# Tuning an antibody against ribosomal protein L30e

The target is L30e, a protein of the large (50S) ribosomal subunit, here from the DPANN group of archaea.

Target sequence: MAKKVEIGKEVTEIKKAIEVGKIVIGTQRTLKSLKLGRLKKIFLANNCPQRTKDDIEYYSKIANVEVVNLEEPNEELGTICKKQFSISVLSIPKEE

Starting antibody Fv: VH: QVQLQESGPGLVKPSQTLSLTCSFSGFPLPASKLSFGWIRQPSGKGLEWLAYIKYDDKKYYNPSLKSRLTISKDTSKNQVSLKITSVTAADTAVYFCARRQFRAFAYWGQGTLVTVSS VL: DIQMTQSTSSLSASVGDRVTITCRASQRIFDYLAWYQQKPGKAVKLLIYYADILQSGVPSRFSGSGSGTDYTLTISSLQQEDFATYFCQQGSTGSITFGQGTKLEIK

The site spans a stretch near the target's N-terminus, including I7, V11 and K15, a loop at N46, and a glutamate-rich loop and helix running from E71 to I80. Antibody residues always carry a VH or VL label, and numbering is sequential along each chain.

All structures here are computer models, and every binding outcome is calculated from them rather than measured. Each variant is compared with the baseline, the best design so far.

## VH F102->L and VL D52->I

Problem: Could these mutations give the antibody a tighter hold?

Solution: No, the predicted hold is far looser. In the baseline, VH F102 rests against target E76 and T79, while VL D52 pairs with target K15. The variant gives up both ring and charge, and has no reliable modelled placement to show which matters more.

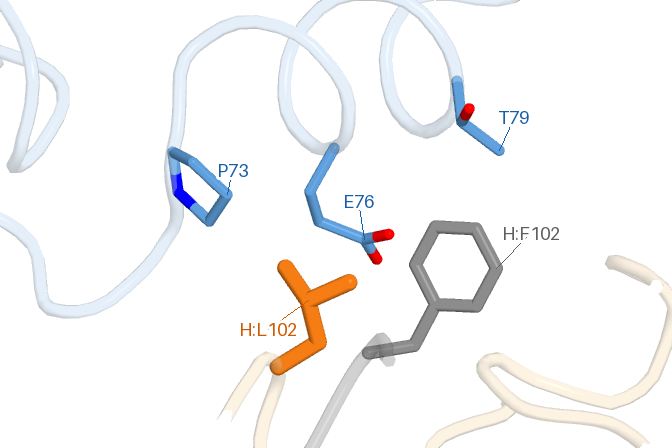
VH F102->L near target P73, E76 and T79, with the old side chain gray, the new one orange and target residues blue. Throughout, dashed lines are the polar contacts of just the one model drawn; the description keeps to bonds found in a majority of the models.

## VH R100->H, Q101->E and F102->Q

Problem: Is this variant a worse binder than the baseline?

Solution: Yes, it is predicted to bind far worse. VH R100 forms a salt bridge with target E71, and VH Q101 and F102 touch target E76. No convincing complex emerges after mutation, plausibly because a more negative loop suits this acidic patch poorly.

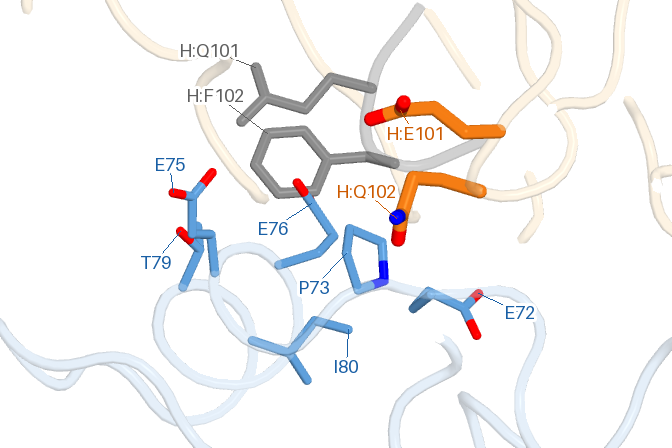
VH Q101->E and F102->Q beside target E75, E76 and T79.

## VH R100->K and Q101->K

Problem: True or false: this variant would outperform the baseline.

Solution: False, it is expected to underperform badly. The baseline residues meet target E71 and E76, but the lysine variant cannot be placed with confidence. Positive charge alone seems insufficient.

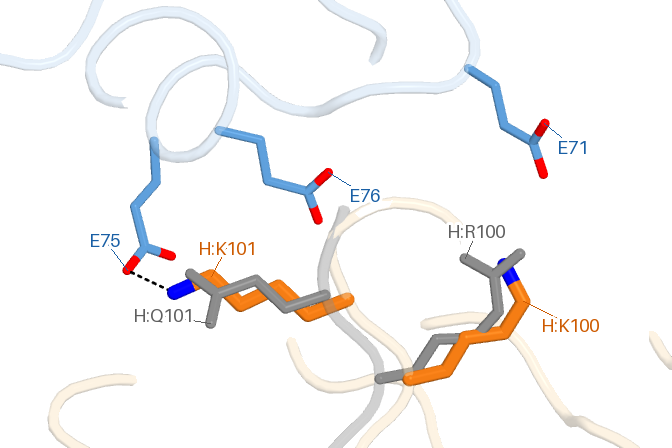
VH R100->K and Q101->K near target E71, E75 and E76.

## VH F102->K and VL F30->Y

Problem: Does this pair reduce the antibody's hold?

Solution: Yes, the modelled hold is greatly reduced. VH K102 gains a salt bridge to target E76 but leaves T79, and VL Y30 loses touch with target I7. The antibody shifts, breaking the hydrogen bond from VH Y55 to target N46. The new charge pair apparently cannot compensate.

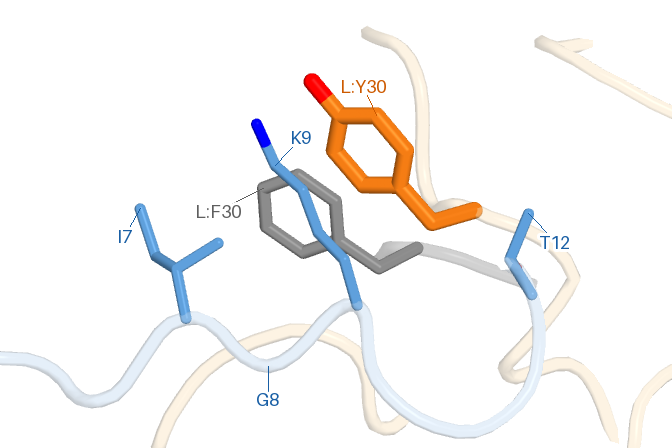
VL F30->Y beside target I7, G8, K9 and T12.

## VL F30->L, Y32->W and Y50->E

Problem: Are these mutations deleterious to binding?

Solution: Yes, the prediction is strongly deleterious. The original rings cover target I7, V11 and I80, and the tyrosines hydrogen-bond to target E10 and E72. The variant has no dependable pose. A glutamate near target E72 may be repelled, though its effect is not isolated.

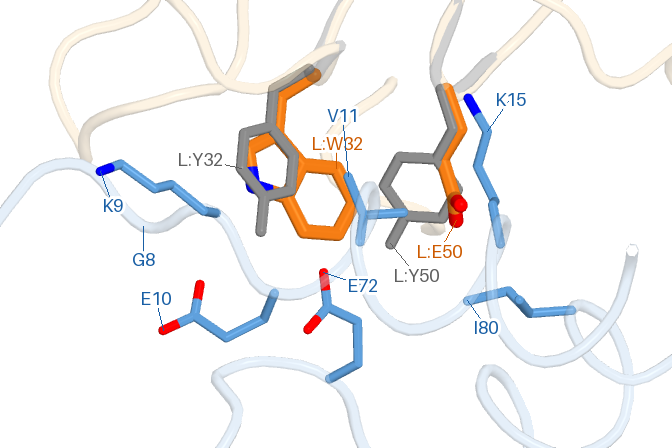
VL Y50->E and Y32->W, overlaid on the baseline pose, near target E10, V11, E72 and I80.

## VH K54->R and F102->M

Problem: Could this pair tighten the hold?

Solution: No, the computed hold is much looser. VH K54 only grazes target N46 and E71, whereas VH F102 lies against the target helix. Flexible methionine may be a poor substitute for the ring, but the variant's structure is too uncertain to tell.

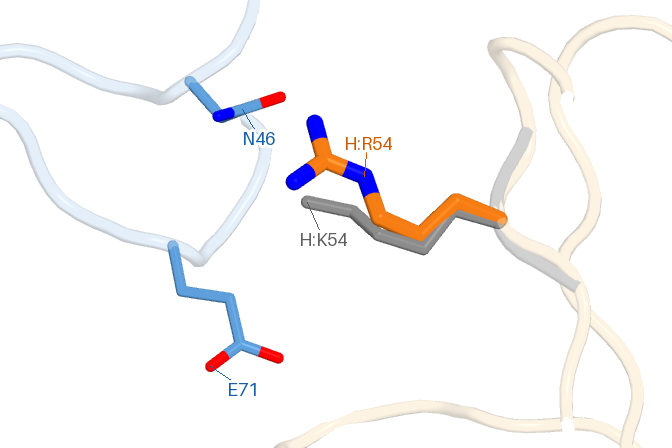
VH K54->R, overlaid on the baseline pose, near target N46 and E71.

## VH Q101->R and VL I53->M

Problem: Is the antibody a worse binder after these mutations?

Solution: No, it is predicted to bind better. Where VH Q101 simply leans on target E76, arginine makes a salt bridge to E75 and a hydrogen bond to T79. VL M53 keeps the contact with target K15 and also reaches I80. Longer reach may help at either position, and both mutations enter the baseline.

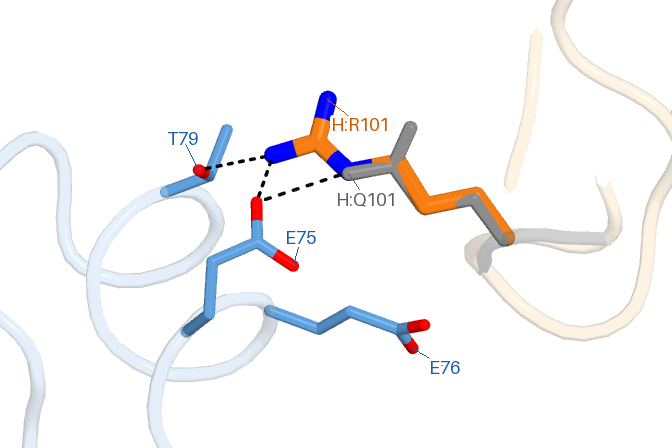
VH Q101->R beside target E75, E76 and T79.

## VH R103->H and VL Y50->W

Problem: True or false: this variant would beat the new baseline.

Solution: False, its predicted binding falls far short. VH R103 forms salt bridges with target E71 and E72, which the shorter, mostly neutral histidine hardly reaches. VL W50 still covers target V11 and I80 but loses tyrosine's hydrogen bond to E72. The pose also shifts, costing VH Y55 its bond to target N46.

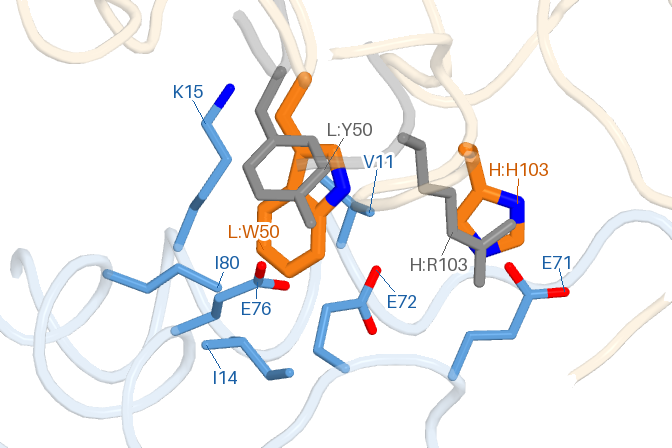
VH R103->H and VL Y50->W among target V11, K15, E71, E72 and I80.

## VH R99->K, VH R101->K and VL Y32->E

Problem: Do these mutations weaken the hold?

Solution: Yes, the predicted hold drops sharply. Both arginines pair with target E75, and VL Y32 sits against target V11. No trustworthy pose remains. Lysine offers fewer hydrogen-bonding options and glutamate is a poor partner for valine, so either kind of change could contribute.

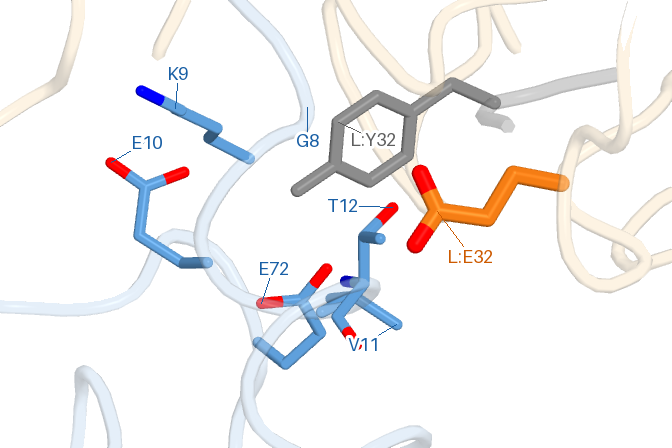
VL Y32->E near target E10, V11 and E72.

## VH K54->R, VH Y55->T and VL S92->A

Problem: Is this combination deleterious?

Solution: No, it is computed to be advantageous. VH R54 now settles against target E71, and VL A92 against target I7, where their predecessors only brush past. VH T55 keeps the hydrogen bond to target N46 with less bulk. The closer fit may explain the gain, even though VL M53 slips off target I80. All three mutations carry forward.

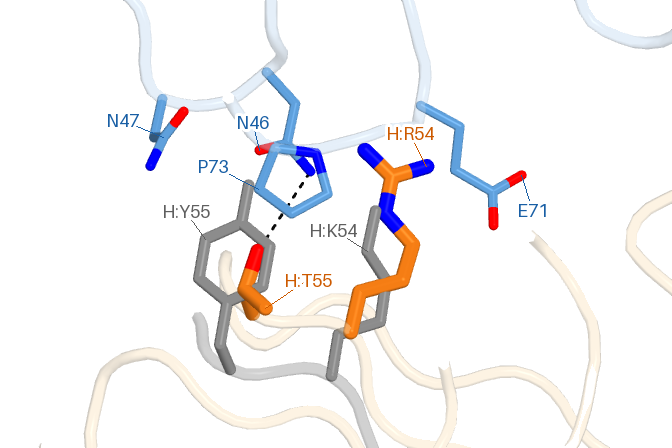
VH K54->R and Y55->T near target N46, N47, E71 and P73.

## VL Y50->V and D52->Y

Problem: Could these mutations give a tighter grip?

Solution: No, a far looser grip is predicted. VL Y50 spans target V11, E72 and I80, and VL D52 pairs with target K15. Valine probably lacks the reach, and tyrosine lacks the charge, although the variant yields no reliable complex to inspect.

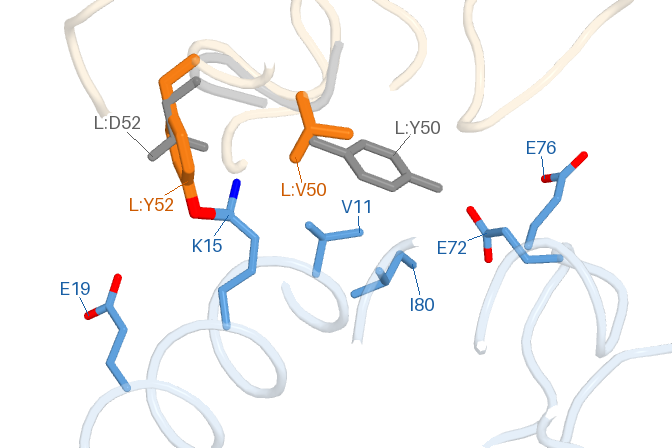
VL Y50->V and D52->Y near target V11, K15, E72 and I80.

## VH L29->F and R54->L

Problem: Does this variant bind worse than the baseline?

Solution: Yes, far worse in the model. Yet VH F29 still touches target E75, and VH L54 still touches target E71, so the contacts do not explain the drop. Losing a positive charge beside the glutamates is one possibility.

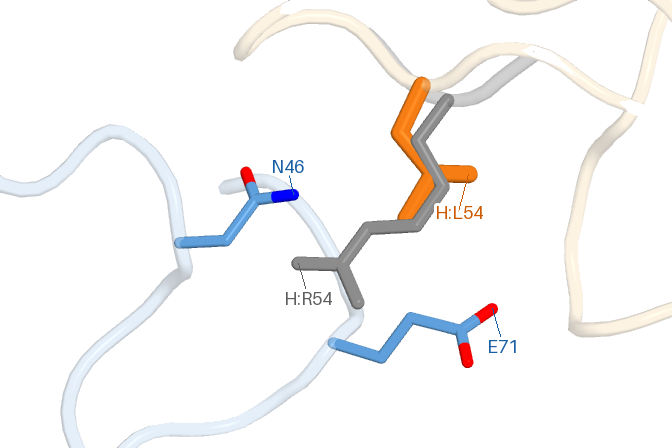
VH R54->L beside target N46 and E71.

## VH R100->N, VL M53->Y and VL A92->I

Problem: True or false: this variant would outperform the baseline.

Solution: False, it is predicted to underperform by a wide margin. VH N100 loses arginine's salt bridge to target E71. The antibody shifts, with VL Y53 meeting target T79 instead of K15, and VL I92 meeting target V11 instead of I7. VH R99 also releases target E75, and new salt bridges elsewhere seem unable to cover the losses.

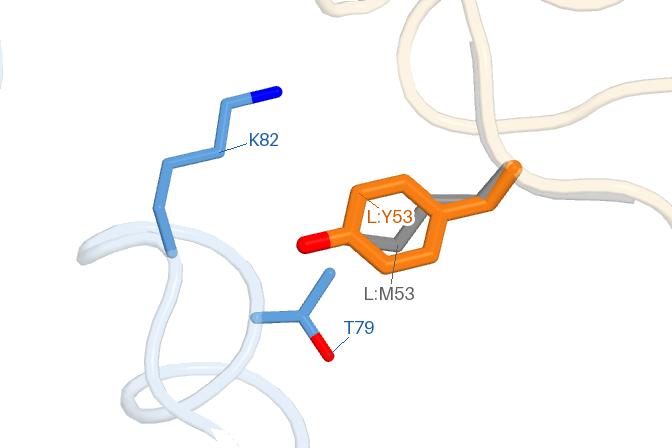
VL M53->Y near target T79 and K82, with the baseline antibody overlaid on the variant's pose.

## VL F30->N and T93->I

Problem: Does this pair reduce how well the antibody holds on?

Solution: No, the modelled hold becomes firmer. VL N30 keeps the contacts with target K9 and T12, touches I7 and hydrogen-bonds to the G8 backbone. VL I93 trades target I7 for E6 and E71, bonding backbone to backbone with E6. Target E71 gains a hydrogen bond from VH Y52 and a salt bridge from VH R54, while losing its bridge to VH R103. The added backbone bonds may help anchor the target's N-terminal loop. Both mutations join the baseline.

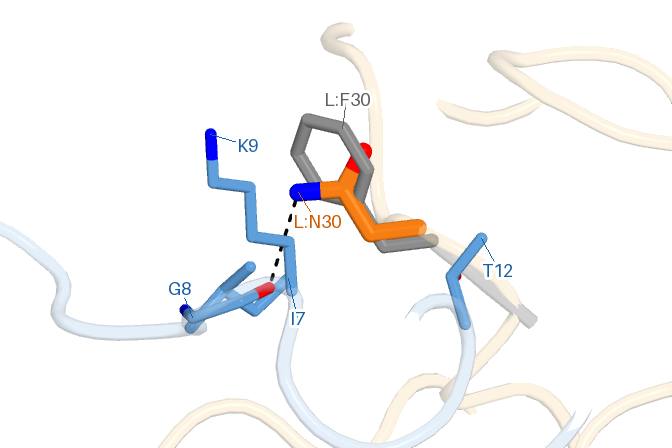
VL F30->N beside target I7, G8, K9 and T12.

## VL N30->Y, D31->E and I93->T

Problem: Are these mutations deleterious?

Solution: Yes, severely so in the prediction. VL Y30 lies along the target loop without asparagine's bond to G8, and VL T93 gives up the backbone bond to target E6. VL E31 keeps its charge yet loses the salt bridge to target K15, suggesting that geometry matters too.

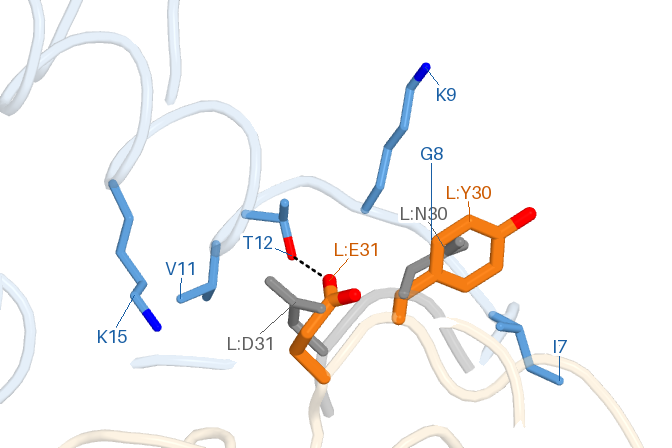
VL N30->Y and D31->E near target I7, G8, T12 and K15.

## What this target wants from a binder

The best design carries VH K54->R, Y55->T and Q101->R with VL F30->N, I53->M, S92->A and T93->I. It is predicted to bind far better than the start, through a confidently modelled interface.

Final sequence: VH: QVQLQESGPGLVKPSQTLSLTCSFSGFPLPASKLSFGWIRQPSGKGLEWLAYIRTDDKKYYNPSLKSRLTISKDTSKNQVSLKITSVTAADTAVYFCARRRFRAFAYWGQGTLVTVSS VL: DIQMTQSTSSLSASVGDRVTITCRASQRINDYLAWYQQKPGKAVKLLIYYADMLQSGVPSRFSGSGSGTDYTLTISSLQQEDFATYFCQQGAIGSITFGQGTKLEIK

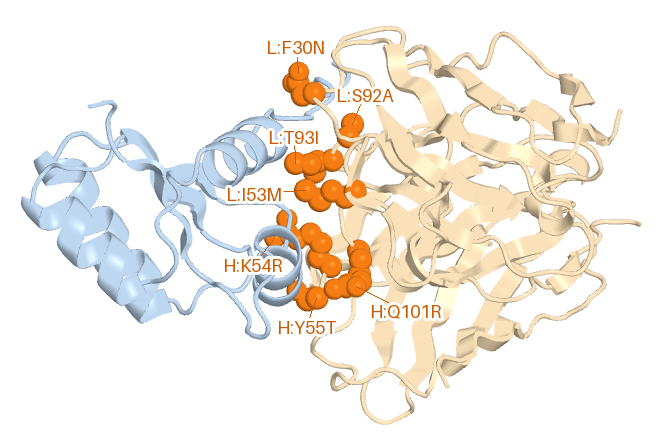
The final complex, with the target pale blue, the antibody pale orange and mutated side chains as orange spheres.

The predictions favor arginines facing the acidic patch: VH R54 and R100 at target E71, VH R99 and R101 at target E75, and VH R103 at target E10 and E72. Target K15 takes the opposite charge, supplied by VL D31 and D52.

They also favor keeping the rings of VH F102 against target E76, T79 and I80, and of VL Y32 and Y50 around target V11, where the tyrosines hydrogen-bond to nearby glutamates. Compact polar side chains fit the target's loops, with VH T55 at N46 and VL N30 at G8. Nonpolar VL M53, A92 and I93 add packing against target K15, I7 and E6, respectively.

Mutations come in groups here, so each single-position preference is an inference. Still, the predictions argue against trading the VH arginines for lysine or neutral residues, replacing VH F102 or those VL tyrosines, disturbing the aspartates at target K15, or adding negative charge near the target's glutamates.